Target, a SnoaL-like domain-containing protein from Gemmatimonadota: MAPPDPHRAVIDRYLAAYNGFNVPGMLEVLHPEVEFRNLAGGEVTAEAHGRAEFRALAERAVTLFRSRRQAVRGYRAEGERAWITVEYEGVLAADLGPELRAGDTLRLTGRSTFVFRDGLIAELVDES

Starting nanobody: EVQLVESGGGLVQAGGSLRLSCVASGINVDYLNIAWYRQPPGNERDWVATITPVLIKYADSVKGRFTVSRDNAKNTLYLQMNSLEPEDTATYYCWDIILDIWGQGTLVTVSS

A model of the two together, with the target as the first chain:
Amino acid sequence: MAPPDPHRAVIDRYLAAYNGFNVPGMLEVLHPEVEFRNLAGGEVTAEAHGRAEFRALAERAVTLFRSRRQAVRGYRAEGERAWITVEYEGVLAADLGPELRAGDTLRLTGRSTFVFRDGLIAELVDES
Amino acid sequence: EVQLVESGGGLVQAGGSLRLSCVASGINVDYLNIAWYRQPPGNERDWVATITPVLIKYADSVKGRFTVSRDNAKNTLYLQMNSLEPEDTATYYCWDIILDIWGQGTLVTVSS
């Protein structure tokens, strides 16, 4: 039996917290100087510099969904970097447009890139 | 107090381009969930695009011609409008969906 991958363990904790709307849990695995970006269709839709900005962004994002879940489909790690592919499913809590009604289920496939420093997530880029 | 101010409208020939700006101001301005709407003369507001922290969606009528982007350092959202058609003539509004705040609008006129 191979030993646990410490980067994968940290990612799993992050995603469990994400899926459970546990913003404090997400922050526990982030480096204080974390750099975060989300890209959709190649455009930056959100970014945060440091834990405080990340907290504010994460707390706002929680209000958009009745439920949300990222499930890992693929995983690769090399040095202090890791990459995942994910299936995202979320049920909207608010109307965001004609094709984005409250109660609608969003399904997306995405990729996330992690850079670790001091055993914590120091960079996170989500792409879809 | 949170405010949204659109700018960049004007007169442009069919086939041309314009870039609209939506500038957000106020303490702890969110502007994470913003929609662009447009109101053609004598008509109701039509949805153009929505940007959230997670995704961007466009109305079918503008897909491939319009692009939404952000500059977080300036608290500014952009609507890049290419290949403009006379049917794109409208007053364009940005709307913070969560705060339910609309900008005052900027007029775009596309002449043939």

The site combines a helix (target Leu57, Arg60, Leu64), exposed strands (Asn38, Glu43 to Glu47, Leu106) and hydrophobic loop residues (Phe65, Leu96, Leu100). The nanobody's CDR2 makes most of the starting contacts, with help from CDR1, CDR3 and the framework. Numbering is sequential along each chain. All structures and binding outcomes here come from computation, and none has been measured.

## Round 1: Val54 to Pro

Binder Val54, in CDR2, rests against target Phe65 and hydrogen-bonds to Asn38 through its backbone. Proline gives a predicted loss. It keeps Phe65 and makes a backbone hydrogen bond to target Ser128, but the Asn38 bond goes, as does binder Asp30's salt bridge with target Arg60. Proline's rigid ring may fit poorly with the loop's present sequence.

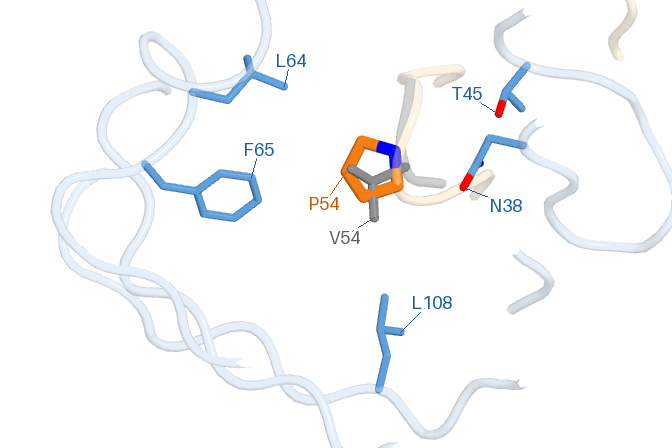
Val54 to Pro, with the old side chain gray, the new one orange, and target residues including Asn38 and Phe65 blue. Throughout, dashed lines are the polar contacts of just the one model drawn; the discussion ignores those that don't recur across predictions.

## Round 2: Leu55 to Thr

Binder Leu55 lies against target Leu100 and Leu106. This mutation is also a predicted loss. Threonine reaches only Leu106, and the Asp30 salt bridge again disappears. A hydroxyl is probably a poor partner for these leucines.

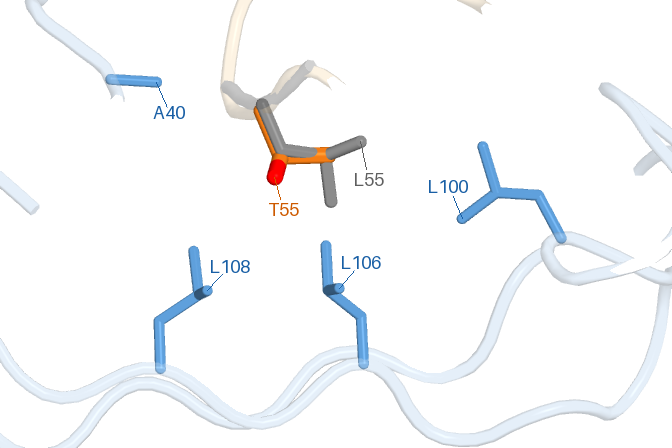
Leu55 to Thr beside target Leu100, Leu106 and Leu108.

## Round 3: Lys57 to Leu

Binder Lys57 contacts target Leu100. Predicted binding is about unchanged, so lysine stays. Leucine makes the same contact, suggesting that the charge matters little, while CDR1 trades some helix contacts for others.

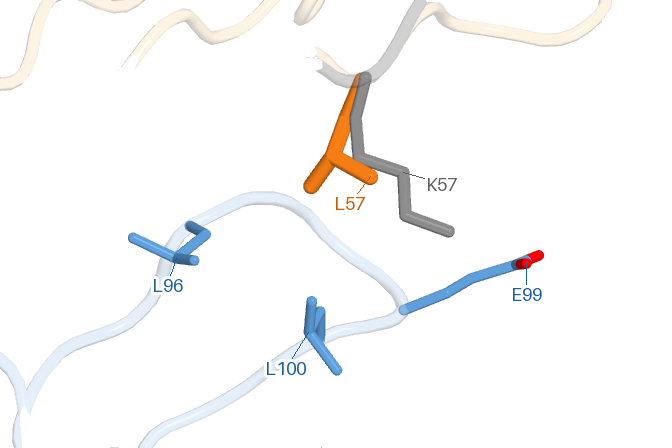
Lys57 to Leu near target Leu96, Glu99 and Leu100.

## Round 4: Pro53 to Val, Val54 to Pro

Binder Pro53 touches target Leu57 and Leu64 and makes backbone hydrogen bonds to Asn38 and Thr45, while Val54 meets Phe65 and Asn38. The pair brings a predicted loss. Val53 keeps both bonds but packs against target Asn38 and Ala46, and Pro54 meets Leu106 and Ser128. Giving up Leu57, Leu64 and Phe65 at these positions may be the cost.

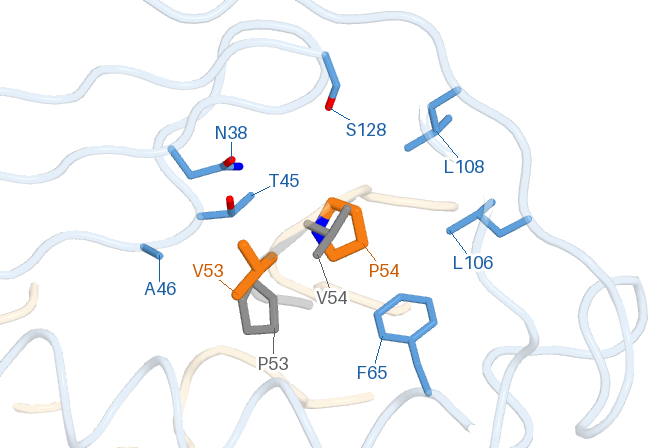
Pro53 to Val and Val54 to Pro among target Asn38, Ala46, Phe65, Leu106 and Ser128.

## Round 5: Thr50 to Val

Binder Thr50, in CDR2, touches target Leu96 and Leu100 and hydrogen-bonds to the Leu96 backbone. The result is a predicted gain, and Val50 joins the running best. Valine stays against Leu96, while framework Trp47 takes over the hydrogen bond and adds contact with target Gly97. Binder Asp60 also no longer sits near the like-charged target Glu99. A nonpolar group of threonine's shape seems to let the target loop settle better.

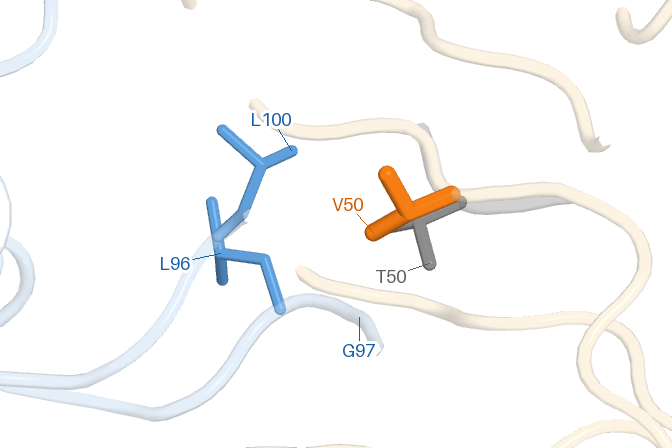
Thr50 to Val with target Leu96, Gly97 and Leu100.

## Round 6: Asp30 to Asn

In the running best, CDR1's Asp30 leans on target Arg60. The prediction hardly moves, and the mutation is not kept. Asparagine hydrogen-bonds to the backbone of target Glu47, while binder Tyr31 replaces Leu32 against the helix. These exchanges apparently cancel.

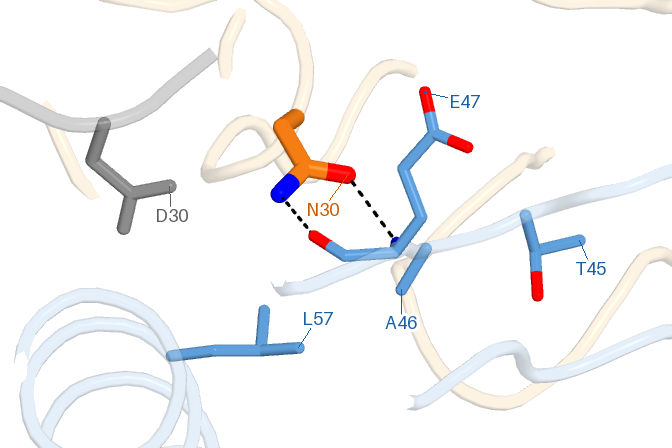
Asp30 to Asn near target Thr45, Glu47 and Leu57, with the old binder overlaid on the new pose.

## Round 7: Asp30 to Asn, Tyr31 to Gly

Binder Asp30 contacts target Arg60, and Tyr31 has no consistent partner. Together the mutations yield a predicted gain, and both carry forward. Asn30 now hydrogen-bonds to the Glu47 backbone and, through its own backbone, to Arg60. Gly31 only grazes the target. Since Asn30 alone was neutral, glycine makes the difference in this pairing, probably by giving CDR1 room or flexibility between strand and helix.

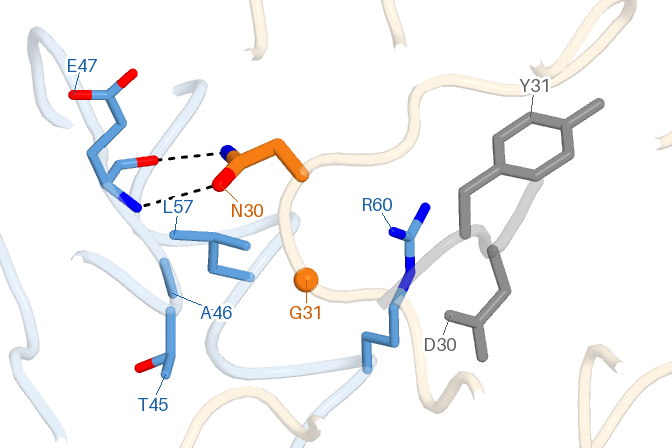
Asp30 to Asn and Tyr31 to Gly near target Glu47, Leu57 and Arg60, with the old binder overlaid on the new pose.

## Round 8: Val50 to Thr, Pro53 to Val

Binder Val50 sits against target Leu96, and the Pro53 backbone bonds to Asn38 and Thr45. Changing both leads to a predicted loss. Val53 keeps those bonds and touches target Ala61. Thr50 reclaims the Leu96 hydrogen bond, and binder Trp47 loses what it gained in round 5, which makes threonine the likelier cause.

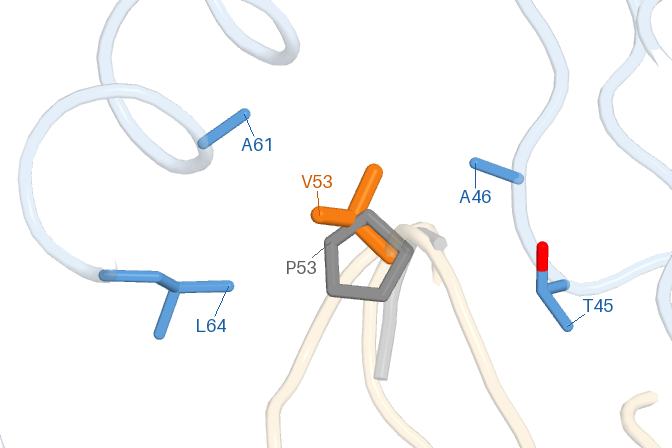
Pro53 to Val with target Thr45, Ala46, Ala61 and Leu64.

## Round 9: Val50 to Ile

Binder Val50's partner is still target Leu96. Isoleucine produces a predicted loss. Despite being larger, it makes only faint contact with Leu96, so the position seems to depend on shape as well as hydrophobicity.

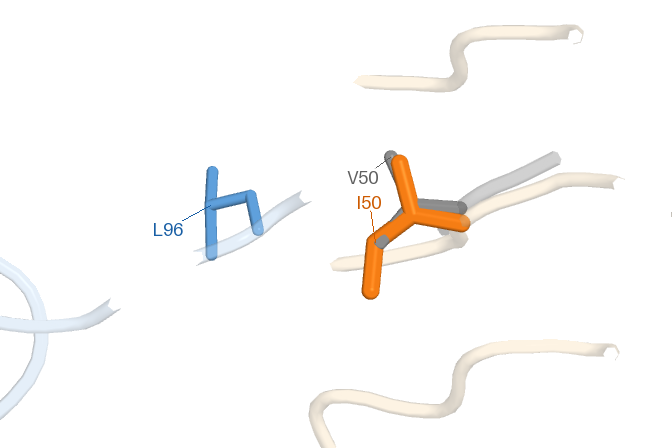
Val50 to Ile beside target Leu96.

## Round 10: Pro53 to Val

This time binder Pro53, with its backbone bonds to target Asn38 and Thr45, changes alone. There is no real predicted change, and proline stays. Valine preserves both bonds and adds Ala61. The backbone appears to do the main work here, which supports attributing the round 8 loss to Thr50.

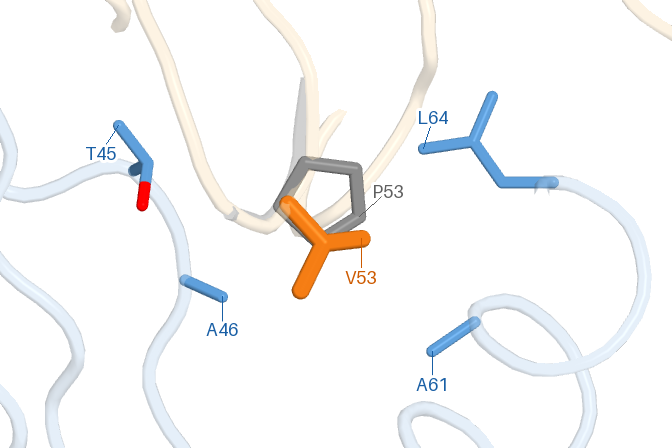
Pro53 to Val on its own, near target Thr45, Ala46, Ala61 and Leu64.

## Round 11: Ile97 to Arg

Binder Ile97, in CDR3, packs against target Leu96. A predicted loss follows. Arginine gives up that packing for a hydrogen bond to the backbone of target Asp95, which probably fails to repay the lost nonpolar contact.

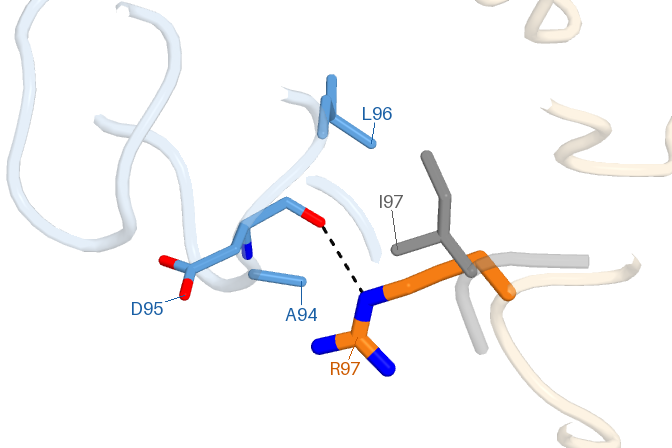
Ile97 to Arg near target Ala94, Asp95 and Leu96.

## Round 12: Pro53 to Val, Val54 to Pro, Leu55 to Val, Lys57 to Leu

In CDR2, Pro53 bonds to target Asn38 and Thr45, Val54 touches Phe65, Leu55 touches Leu106 and Lys57 touches Leu100. The combination scores a predicted gain and becomes the running best.

Val53 keeps its bonds and packs against target Asn38 and Ala46. Pro54 covers Leu64 and Phe65 and bonds to Ser128, Val55 makes only light contacts, and binder Leu57 meets Leu96. In CDR3, Ile97 shifts to target Ala94, and Ile98 picks up Thr63 and Leu64.

No single mutation can take the credit. Three were neutral or unfavorable on earlier designs, and Val55 has not been tried alone. The loop probably repacks as a unit, perhaps helped by the mutations already carried forward.

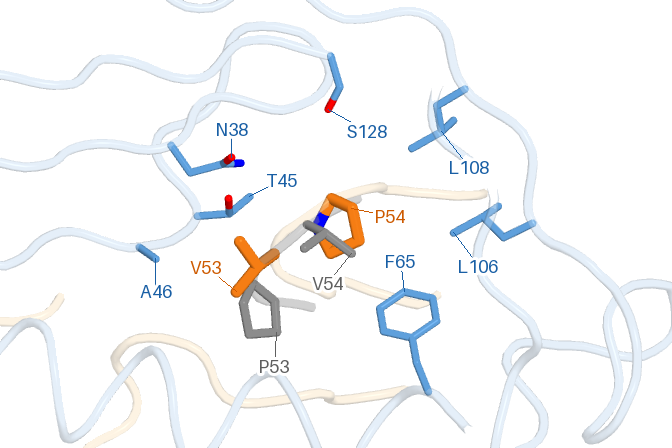
Val54 to Pro and Pro53 to Val among target Asn38, Thr45, Ala46, Phe65 and Ser128.

## Round 13: Ile97 to Asn

Binder Ile97 now rests on target Ala94. Asparagine registers a predicted loss. Like arginine, it bonds to the Asp95 backbone, and binder Ile98 loses Thr63 and Leu64. A nonpolar residue here may help position CDR3.

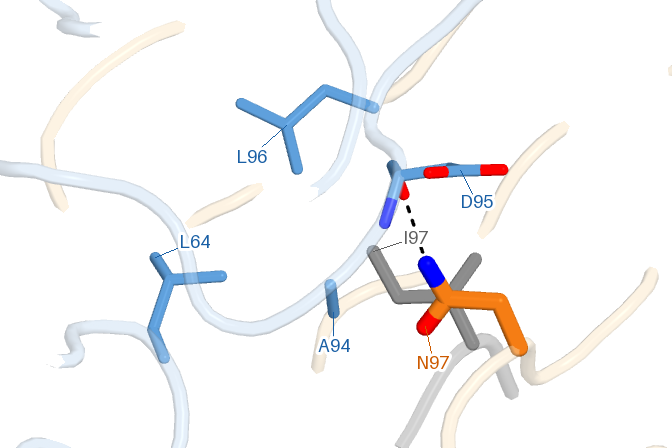
Ile97 to Asn with target Leu64, Ala94, Asp95 and Leu96.

## Round 14: Gly31 to Ser

Binder Gly31 brushes target Thr45, Ala46, Leu57 and Arg60. Adding a side chain causes a predicted loss. Serine touches Arg60, but binder Asn28, Asn30 and Leu32 all lose their contacts with that arginine. Even a small side chain seems to disturb this turn.

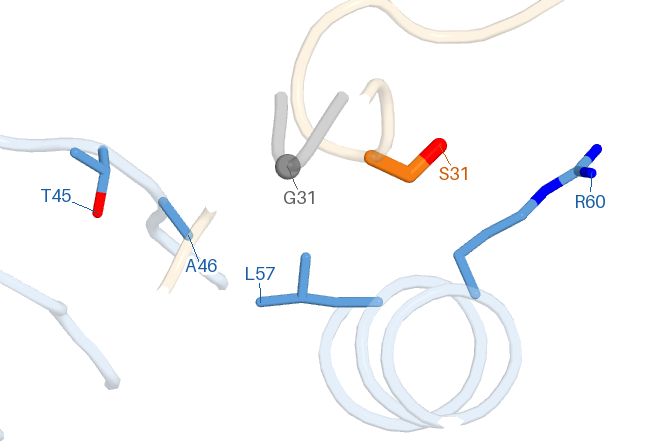
Gly31 to Ser near target Thr45, Ala46, Leu57 and Arg60.

## Round 15: Asn28 to Ser

Binder Asn28 hydrogen-bonds to target Arg60 through its backbone. The predicted outcome is level, so asparagine remains. Serine makes the same bond, and binder Ile27 gains contact with Arg60. The side chain at 28 seems to matter little.

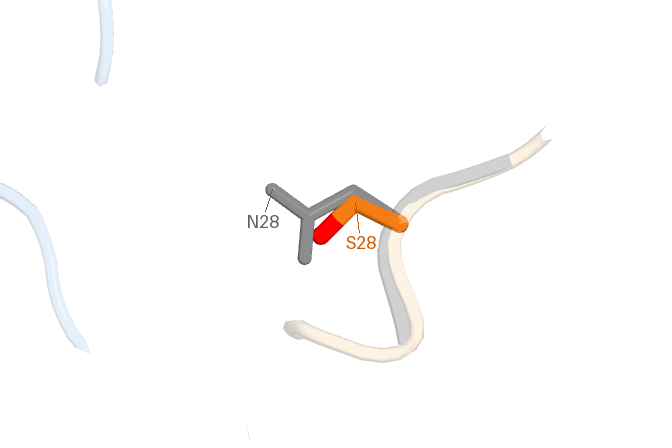
Asn28 to Ser, with no target residue close enough to be drawn.

## Round 16: Asn28 to Ser, Asn30 to Arg, Gly31 to Arg, Asn33 to Ser

In CDR1, Asn28 and Asn30 bond to target Arg60, Asn30 also meets Glu47 and Leu57, Gly31 skims the surface, and Asn33 touches Leu64. The predicted loss is large. The binder can no longer be placed reliably, so contacts cannot explain it. Two bulky positive residues near target Arg60 are a plausible cause, though neither was tried alone.

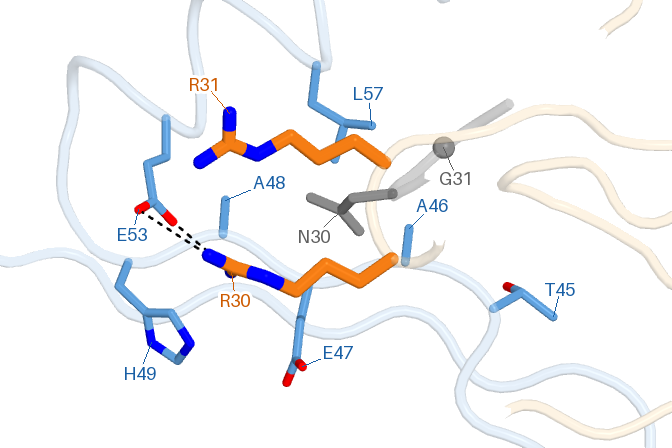
Asn30 to Arg and Gly31 to Arg near target Thr45, Glu47, Glu53 and Leu57.

## The overall best and what the predictions favor

The best design comes from round 12, with a large predicted gain over the start and a confidently modelled interface: EVQLVESGGGLVQAGGSLRLSCVASGINVNGLNIAWYRQPPGNERDWVAVITVPVILYADSVKGRFTVSRDNAKNTLYLQMNSLEPEDTATYYCWDIILDIWGQGTLVTVSS

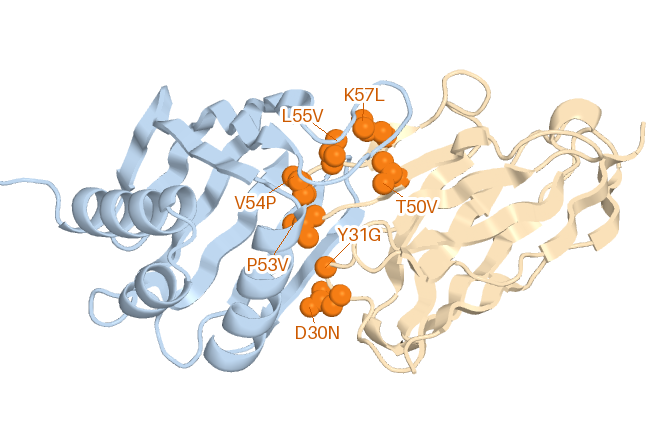
The final complex, with the target pale blue, the binder pale orange and side chains that differ from the start as orange spheres.

The predictions favor a largely nonpolar CDR2, anchored by backbone hydrogen bonds from position 53 to target Asn38 and Thr45. Val50 suits target Leu96, alongside Trp47. Val53, Pro54, Val55 and Leu57 are favored as a set, with Pro54 against target Leu64 and Phe65. CDR3 supplies hydrophobic contact through Ile97 and Ile98, and framework Arg70 and Asn72 hydrogen-bond to target Thr45 and Glu47. In CDR1, neutral Asn30 followed by Gly31 fits best between target Glu47 and Arg60.

On the binder, the predictions argue against threonine or isoleucine at 50, threonine at 55, polar residues at 97, a side chain at 31, and the arginine-bearing CDR1 combination. They also caution against adding Pro54 without its accompanying mutations.